User: The surface this nanobody covers on its target, a putative phosphoglycerate mutase from Micrococcales, mixes exposed aromatic residues with acidic ones and a few arginines. I want to learn which binder side chains suit it. These are the two chains, each numbered sequentially from its first residue.
Target sequence: MSTGRRLVVLRHGETEFNAAGRWQGQFDAPLSERGHVQAAEAARMLASYSPKCVVASDLSRAADTGRAVAEAAGIPITYDARLREVNVGDWAGLTNAQIREQSGDLLERIDAGEDLRRGGTGETLDEVARRVHAAALEVAERMAPDTTTVIATHGVAGRALVAALTGIAQHTAWLGVGNLGNCHWAVVEDGSRGWRMTGWNLPV
Starting binder sequence: QVQLQESGGGLVQAGGSLRLSCVASGRTYIISNAVWFRQAPGKERKFVAAINDEGTIYAESVKGRFTISRDNAKNTVHLQMNSLKPEDTAVYYCHSHDLRVVANYWGKGTQVTVSS

Predicted structure:
Amino acid sequence: MSTGRRLVVLRHGETEFNAAGRWQGQFDAPLSERGHVQAAEAARMLASYSPKCVVASDLSRAADTGRAVAEAAGIPITYDARLREVNVGDWAGLTNAQIREQSGDLLERIDAGEDLRRGGTGETLDEVARRVHAAALEVAERMAPDTTTVIATHGVAGRALVAALTGIAQHTAWLGVGNLGNCHWAVVEDGSRGWRMTGWNLPV
Amino acid sequence: QVQLQESGGGLVQAGGSLRLSCVASGRTYIISNAVWFRQAPGKERKFVAAINDEGTIYAESVKGRFTISRDNAKNTVHLQMNSLKPEDTAVYYCHSHDLRVVANYWGKGTQVTVSS
Repeated sequence: MSTGRRLVVLRHGETEFNAAGRWQGQFDAPLSERGHVQAAEAARMLASYSPKCVVASDLSRAADTGRAVAEAAGIPITYDARLREVNVGDWAGLTNAQIREQSGDLLERIDAGEDLRRGGTGETLDEVARRVHAAALEVAERMAPDTTTVIATHGVAGRALVAALTGIAQHTAWLGVGNLGNCHWAVVEDGSRGWRMTGWNLPV
Repeated sequence: QVQLQESGGGLVQAGGSLRLSCVASGRTYIISNAVWFRQAPGKERKFVAAINDEGTIYAESVKGRFTISRDNAKNTVHLQMNSLKPEDTAVYYCHSHDLRVVANYWGKGTQVTVSS
């Protein structure tokens, strides 16, 4: 049944790891100076959506980005560890070149759509999708009709969340939906056809 | 208000060692994770090493020479820096994220100078 609920799925601002081309996963890298500027700019834009609350990953880069939105809009923020980035295991802190040196063709196979466990002890995309979907459904269940909630999360987690909520297969989304930029967002709306993506990778 | 305090910096000859420490003020926060950064004059702040309950990671430039560790009894994170090079000269900063209240804590930094 249509409710007019709208989710804005926001990727955190730049970190030092992003600037250096390093995988982060669930190691807690803070926003860079530029990342804070991006978050403030996104916060001003997202206030125009008149959101009622922010739900953020508890990793500092996403939490700080979400907090900027909450402060700009004068609304509450809560945190949910299920919204964290993909756990990349032993790949945390490495560049693509370093992963290729250690892992042979694993990174290329992942890029081509094979859902391998990242970094030995990390997560698969399906595992990420299950937890972010559960979090999104829980958020949606708490929303009043015709309201907006901002979800502050990460690149892989955000795409997996939107795909799960809209019924797009994770493999299809991985191959066919581009990356969210730092402090870019997606819009997903619950209408007569269920949840639909009405915007992807929207910039400030 | 929690603040992190770095110590152990100083002047050392190339090839030498230093041990940096990072401790939280008061005793209201138990450090569970930490990231060391460094910033050389005129350059961007750079990642050095990180630790949490799941493990450690290192920047390539310091791997094998630096070791990050945690002493839970003293609520302290250490950075053991061996085989120091002039390019390691920088101000070193400690960062920790308190996941219980979702707050960032930073130190004011400690200077490390490596002479040739």

Advisor: The target offers three neighbouring areas. Phe17, Phe27, Ala92 and Gly93 form a largely nonpolar patch, met by the binder's Phe47, Ala50, Asn52 and Ile57. Asp28, Asp58 and Ser60 face the binder's third CDR loop, where His97 hydrogen-bonds to the backbone of Asp58 and Leu99 rests on Asp58. Further along, the binder's Val102 touches Tyr79 and its backbone hydrogen-bonds to Arg67, while its Asn104 hydrogen-bonds to Asp64. The structures here are computed, and binding changes are judged by a prediction model's confidence in the interface, not in the lab.

User: Start with Ala50, in the binder's second CDR, which sits on target Phe27. Should I expect glycine in place of Ala50 to leave binding intact, or change it?

Advisor: Change it, for the better, according to the prediction; this candidate becomes the baseline. Alanine's contact with target Phe27 all but disappears, but the binder's Val35 now reaches that ring and its Val102 gains contact with target Asp58. The smaller residue may simply leave more room for its neighbours.

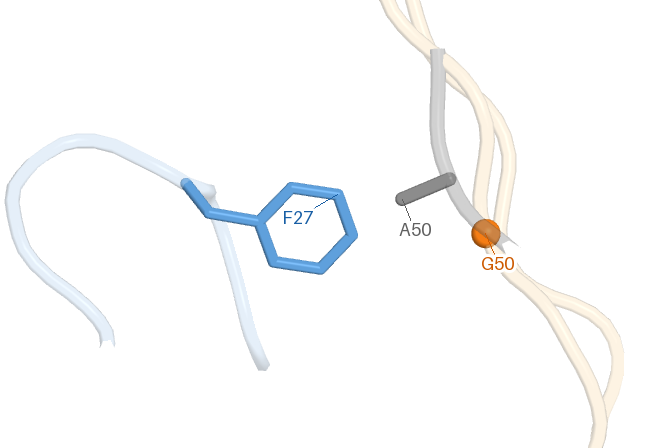
Glycine (orange) in place of the binder's Ala50 (gray), beside target Phe27 (blue). Only one of the repeated predictions is pictured each time, with dashes for its possible hydrogen bonds; some don't hold up in repeat predictions, and the text doesn't count them.

User: Val35, in the first CDR, now touches Phe27. Could I trouble you to assess whether tyrosine in place of Val35 makes a better or a worse binder?

Advisor: A much worse binder, by prediction, so the baseline keeps valine. Tyrosine still covers target Phe27, and adds contact with Asp28 and a hydrogen bond to that residue's backbone. Elsewhere, the binder's Ile57 loses target Ala92. The likely lesson is that a bulky, polar side chain can add contacts here and still cost more than it brings.

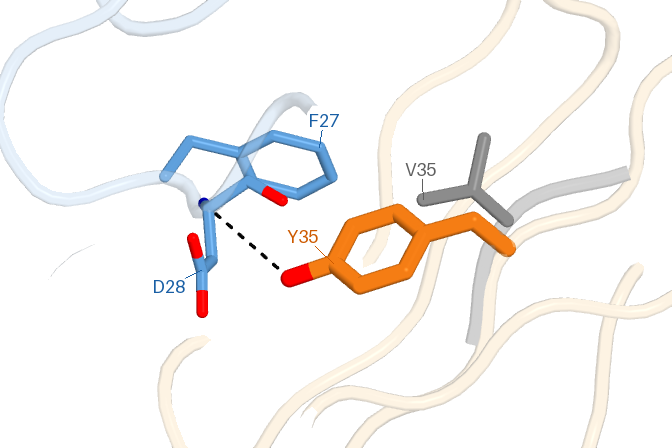
Tyrosine in place of the binder's Val35, with target Phe27 and Asp28.

User: On to the third CDR, where Leu99 lies against target Asp58. Would alanine in place of Leu99 be considered an affinity-maturing change?

Advisor: No, it is predicted to erode affinity, and the baseline stands. Alanine hardly reaches Asp58, and the binder's Val102 loses its own contact with that same residue. A shorter side chain probably leaves this part of the target poorly covered.

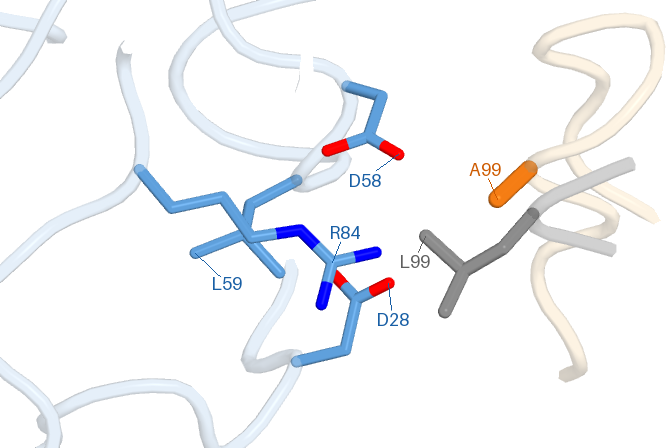
Alanine in place of the binder's Leu99, near target Asp28, Asp58, Leu59 and Arg84.

User: Ala103 is in the same loop but has no steady contact with the target. Would glutamate in place of Ala103 help or hurt the interaction?

Advisor: Help, the model predicts, and the glutamate candidate is the new baseline. The contacts don't say why: glutamate has no steady partner on the target either, and no other contact changes. The gain is best treated as an unexplained prediction.

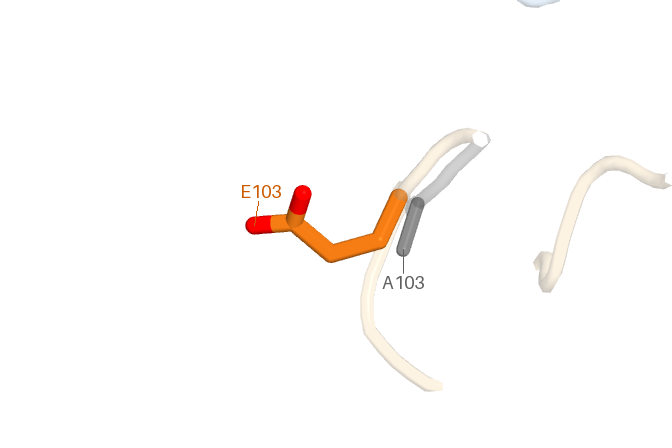
Glutamate in place of the binder's Ala103, with no target residue close enough to be drawn.

User: Next door is Val102, which touches target Asp58 and Tyr79 while its backbone hydrogen-bonds to Arg67. Should I expect alanine in place of Val102 to leave binding intact, or change it?

Advisor: Change it, for the worse, and by a wide margin in the prediction. The baseline keeps Val102. With alanine, the model no longer places this part of the interface with confidence, so no new contacts can be read from it. Losing nonpolar bulk beside Tyr79 is a plausible cause.

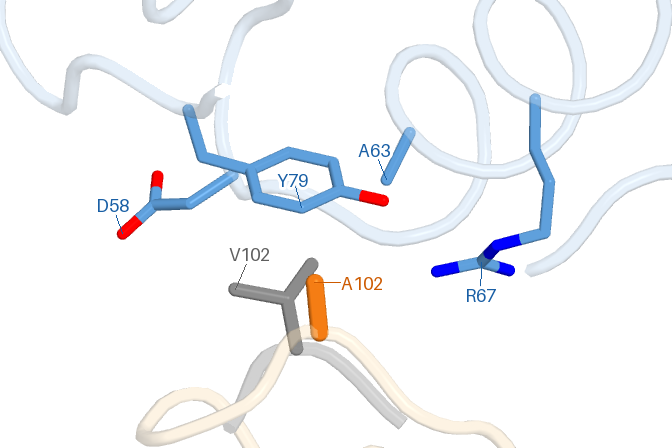
Alanine in place of the binder's Val102, near target Asp58, Ala63, Arg67 and Tyr79.

User: Back to position 50, now glycine. Could I trouble you to assess whether threonine in place of Gly50 makes a better or a worse binder?

Advisor: A worse binder, by prediction, and glycine stays in the baseline. Threonine does make contact with target Phe27, but the binder's Val35 loses its hold on the same ring. The added bulk seems to trade one contact for another at a net cost.

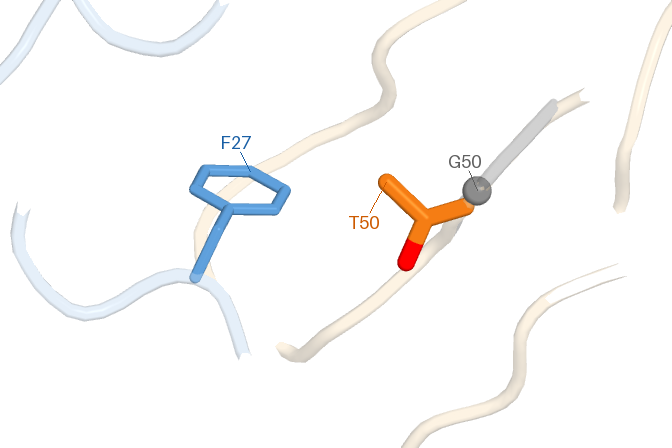
Threonine in place of the binder's Gly50, beside target Phe27.

User: Serine is smaller than threonine. Would serine in place of Gly50 be considered affinity-maturing?

Advisor: No, it is expected to erode affinity badly, and the baseline is unchanged. Serine also touches target Phe27, with no other contact lost. Size alone can't explain this, since the smaller serine fares worse than threonine; a touch on Phe27 from this position is evidently not enough.

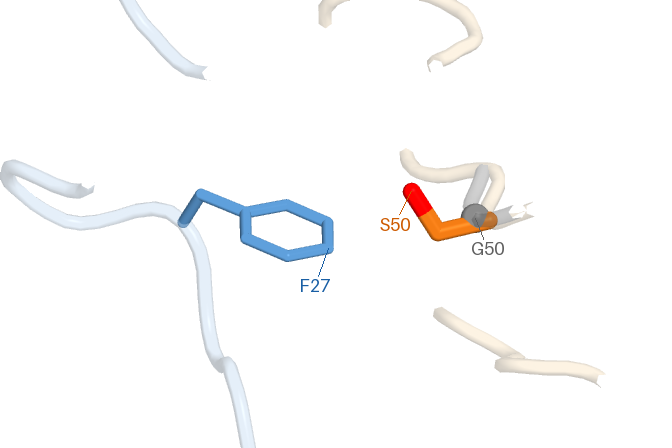
Serine in place of the binder's Gly50, beside target Phe27.

User: Return to Leu99, which still rests on target Asp58. Would phenylalanine in place of Leu99 help or hurt?

Advisor: Help, and by a large predicted margin; this candidate becomes the baseline. Phenylalanine spreads over target Asp28, Asp58, Leu59 and Arg84, where leucine met only Asp58. The binder's Phe47 gives up a contact with target Glu16. A large, flat nonpolar ring probably suits this mixed surface by covering more of it.

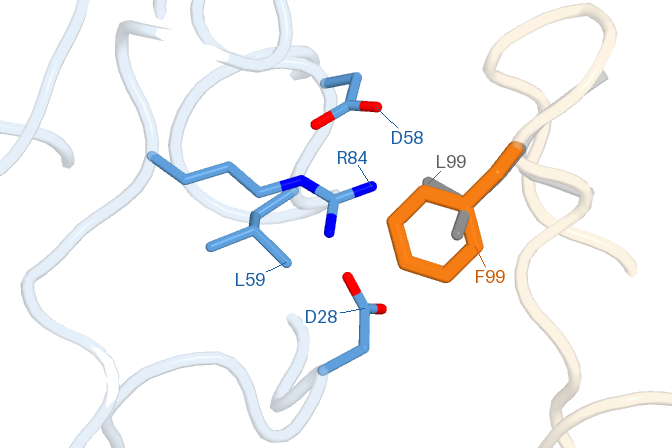
Phenylalanine in place of the binder's Leu99, across target Asp28, Asp58, Leu59 and Arg84.

User: Could a ring that also forms hydrogen bonds do more? Should I expect histidine in place of Phe99 to leave binding intact, or change it?

Advisor: Change it, for the worse, says the prediction, so Phe99 remains in the baseline. Histidine hydrogen-bonds to target Asp28, Asp58 and Arg84 and still touches Asp58 and Leu59, while the binder's Asn104 gains a hydrogen bond to Ser60. Even so, the smaller, polar ring seems a poorer fit than phenylalanine's nonpolar one.

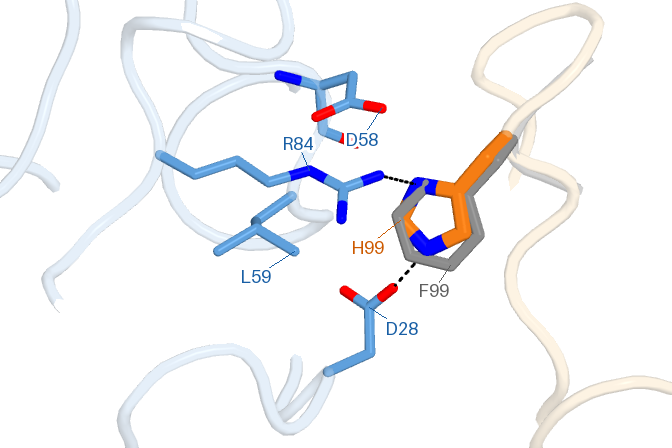
Histidine in place of the binder's Phe99, with target Asp28, Asp58, Leu59 and Arg84.

User: With Phe99 in place, perhaps Val102 matters less. Could I trouble you to assess whether alanine in place of Val102 now makes a better or a worse binder?

Advisor: Still a worse binder, by prediction, though the drop is smaller than before Phe99 was present. The baseline keeps valine. Alanine retains the backbone hydrogen bond to target Arg67 and the contact with Tyr79, but loses Asp58. The shorter side chain most likely covers too little.

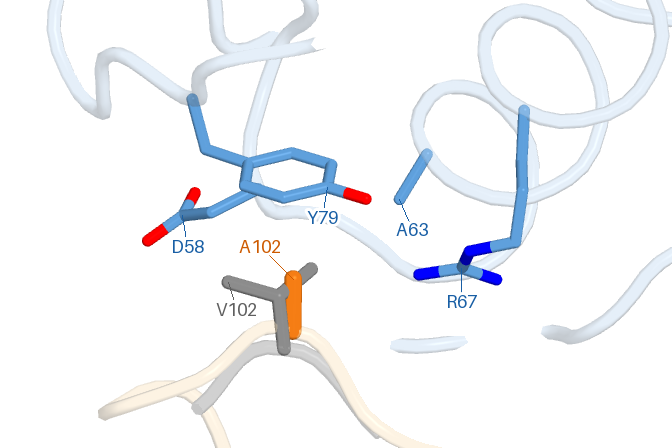
Alanine in place of the binder's Val102, on the baseline with Phe99, near target Asp58, Ala63, Arg67 and Tyr79.

User: His97 touches target Asp28 and Ser60 and hydrogen-bonds to the backbone of Asp58. Would tryptophan in place of His97 be considered affinity-maturing?

Advisor: No, it is predicted to erode affinity severely, and His97 stays. Tryptophan keeps that hydrogen bond and adds target Leu59 and Ala63. Its neighbours pay, however: the binder's Phe99 loses Arg84 and its Val102 loses Asp58. Tryptophan is probably too large to share this crowded stretch.

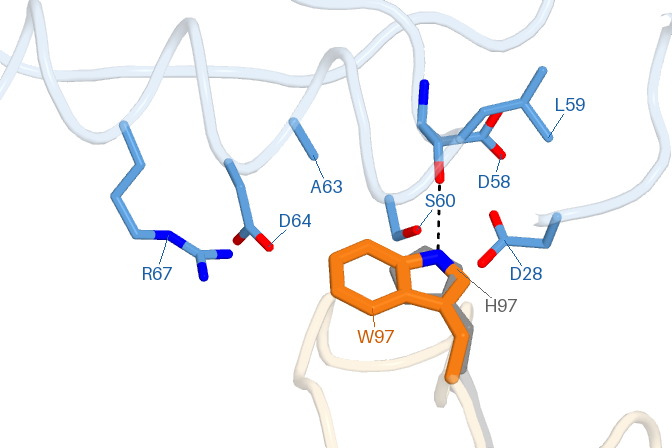
Tryptophan in place of the binder's His97, near target Asp28, Asp58, Leu59, Ser60 and Ala63.

User: Does the new baseline change the verdict at position 50? Would serine in place of Gly50 help or hurt now?

Advisor: Hurt, and again heavily in the prediction, so glycine is kept. Serine makes the same contact with target Phe27 as before, and nothing else shifts. The contacts do not account for so large a loss, but the result is consistent across both baselines.

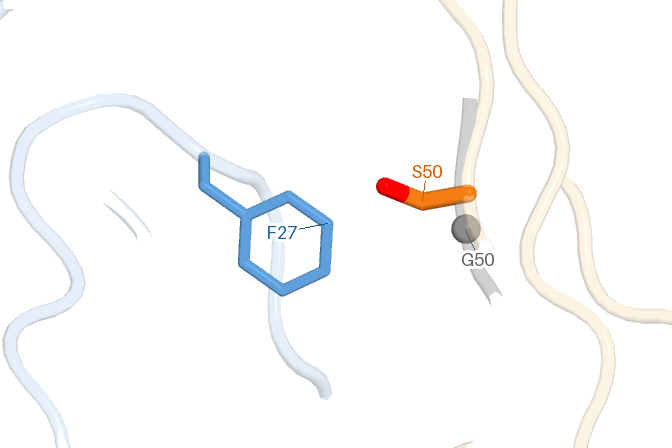
Serine in place of the binder's Gly50, on the baseline with Phe99, beside target Phe27.

User: Tyrosine has been tried at position 35, but not histidine. Should I expect histidine in place of Val35 to leave binding intact, or change it?

Advisor: Change it, for the worse, in the model's estimate; valine stays in the baseline. Histidine touches target Phe27 and Asp28 and hydrogen-bonds to the backbone of Asp28. The binder's Lys46 also gains Glu16, and its Glu60 forms a salt bridge with target Arg22. As with tyrosine, extra polar contacts don't make up for replacing the compact, nonpolar valine.

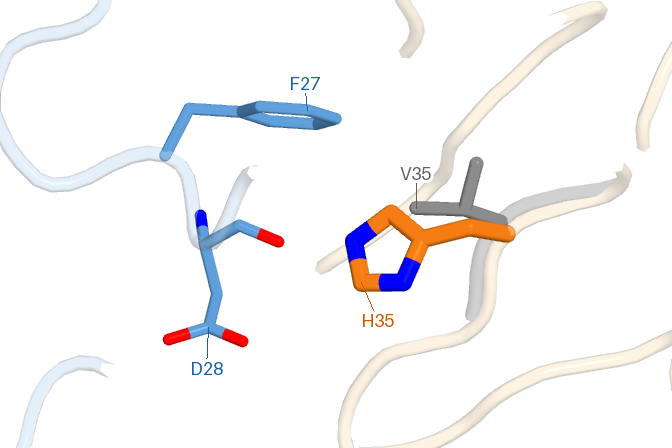
Histidine in place of the binder's Val35, with target Phe27 and Asp28.

User: Asn104 hydrogen-bonds to target Asp64. Could I trouble you to assess whether phenylalanine in place of Asn104 makes a better or a worse binder?

Advisor: A far worse binder, by prediction, and the baseline keeps Asn104. Phenylalanine lies against target Ser60, Asp64 and Arg67, and the binder's His97 picks up Leu59 and a hydrogen bond to Asp28. But the hydrogen bond to Asp64 is gone, and a nonpolar ring offers that charged residue no replacement, which may be the cost.

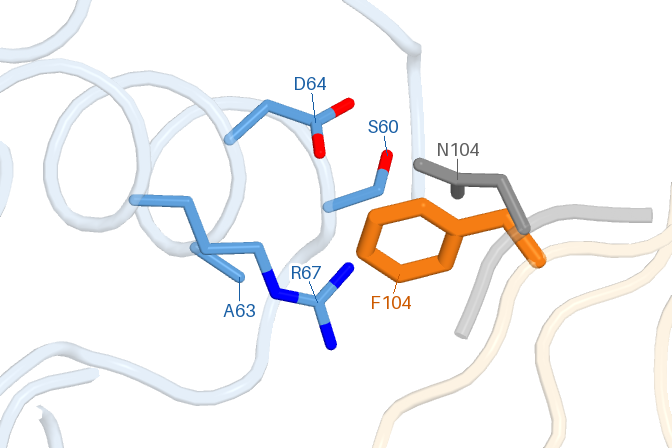
Phenylalanine in place of the binder's Asn104, near target Ser60, Ala63, Asp64 and Arg67.

User: Would threonine in place of Phe99 be considered affinity-maturing?

Advisor: No, affinity is predicted to fall, and Phe99 stays. Threonine touches only target Asp58, giving up Asp28, Leu59 and Arg84. The binder's Phe47 regains Glu16, and its His97 gains Leu59 and a hydrogen bond to Asp28, but loses the one to the backbone of Asp58. A small side chain probably can't cover what the ring covers.

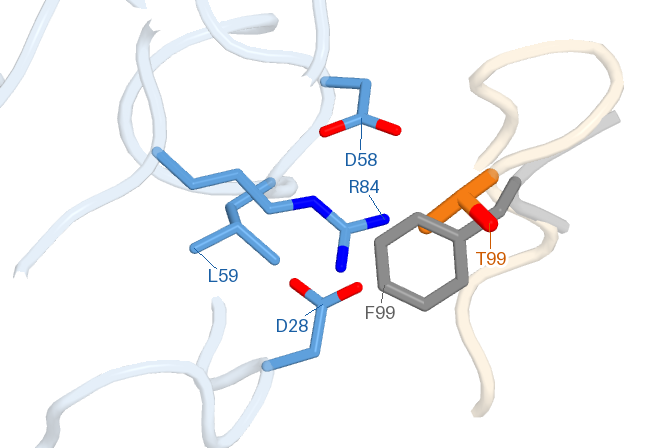
Threonine in place of the binder's Phe99, near target Asp28, Asp58, Leu59 and Arg84.

User: With acidic residues so close, a positive charge sounds natural. Would arginine in place of Phe99 help or hurt?

Advisor: Hurt, by prediction, so the baseline holds. Arginine does form a salt bridge with target Asp28 and a hydrogen bond to the backbone of Gln26, but it also sits close to Arg84, and like charges repel. Contacts with Asp58 and Leu59 go, and the binder's Ile57 and Val102 lose Ala92 and Asp58 respectively.

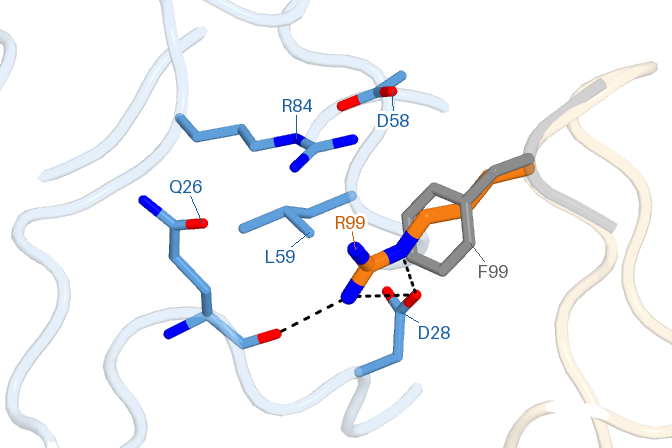
Arginine in place of the binder's Phe99, with target Gln26, Asp28, Asp58, Leu59 and Arg84.

User: Ile57, in the second CDR, touches target Phe17, Phe27, Ala92 and Gly93. Should I expect aspartate in place of Ile57 to leave binding intact, or change it?

Advisor: Change it, much for the worse, the prediction says, and isoleucine stays. Aspartate keeps only target Gly93. A charged side chain in this nonpolar patch likely gives up its contacts without finding a partner for its charge.

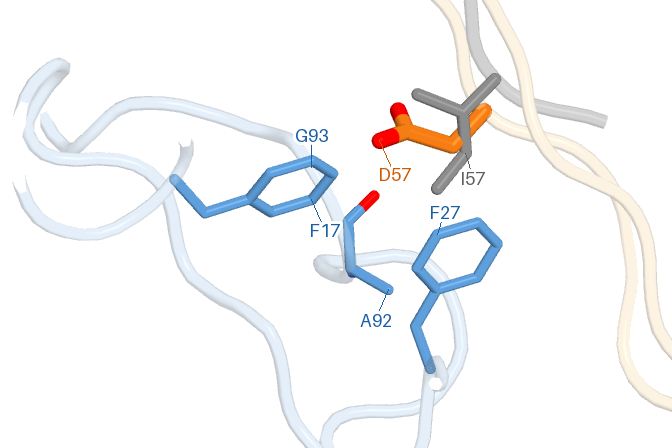
Aspartate in place of the binder's Ile57, near target Phe17, Phe27, Ala92 and Gly93.

User: Val102 did not tolerate a shorter side chain. Could I trouble you to assess whether isoleucine in place of Val102 makes a better or a worse binder?

Advisor: Neither; it is predicted to stay comparable, so the baseline is left as it is. Isoleucine keeps target Asp58 and Tyr79 and the backbone hydrogen bond to Arg67. The two side chains are alike in shape and polarity, which fits the flat result.

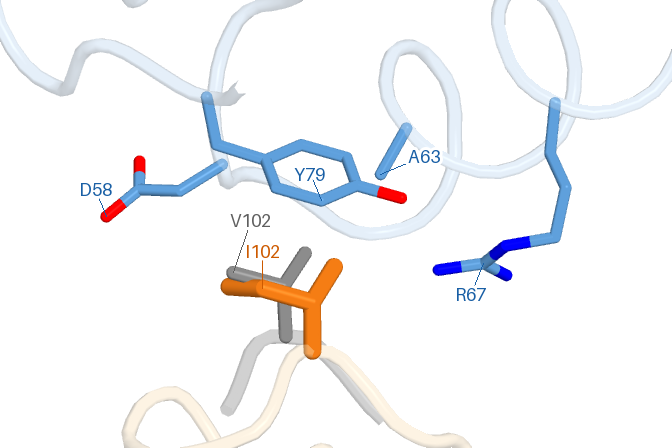
Isoleucine in place of the binder's Val102, near target Asp58, Ala63, Arg67 and Tyr79.

User: Which design is best overall, then, and what does this target want from a binder?

Advisor: The best is the baseline as it now stands: the starting nanobody with Gly50, Glu103 and Phe99. It is predicted to be far better than the start, though whether it really binds is unknown.
Final binder sequence: QVQLQESGGGLVQAGGSLRLSCVASGRTYIISNAVWFRQAPGKERKFVAGINDEGTIYAESVKGRFTISRDNAKNTVHLQMNSLKPEDTAVYYCHSHDFRVVENYWGKGTQVTVSS

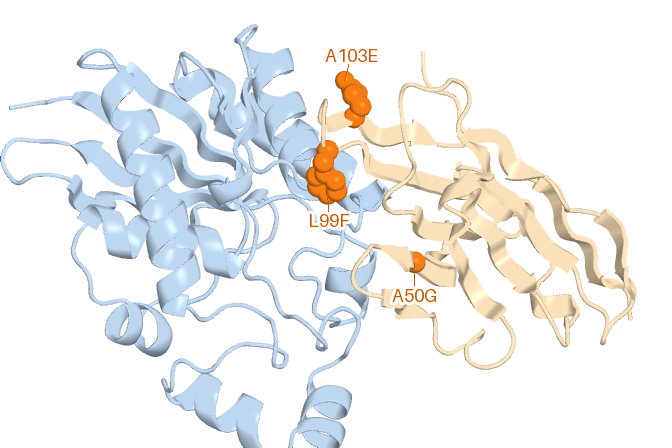
The whole final complex, target in pale blue and binder in pale orange, with the side chains that differ from the start as orange spheres.

Advisor: The predictions favor a large, nonpolar aromatic at binder position 99, over target Asp28, Asp58, Leu59 and Arg84; leucine, alanine, threonine, histidine and arginine all do less well there. Around target Phe27 they favor glycine at 50, compact nonpolar valine at 35 and nonpolar isoleucine at 57. Position 102 wants a branched nonpolar side chain, valine or isoleucine, against Asp58 and Tyr79. His97 and Asn104 are best kept for their hydrogen bonds to the Asp58 backbone and to Asp64, though only one bulky aromatic was tried at each. Glutamate at 103 is favored without a visible reason. The binder's Phe37, Phe47, His95 and Trp106 also touch the target, but were never varied, so their importance is untested. What to avoid is bulk at 50, polar rings at 35, charge at 57, and counting contacts as proof: several replacements add hydrogen bonds or even a salt bridge and are still predicted to bind less well.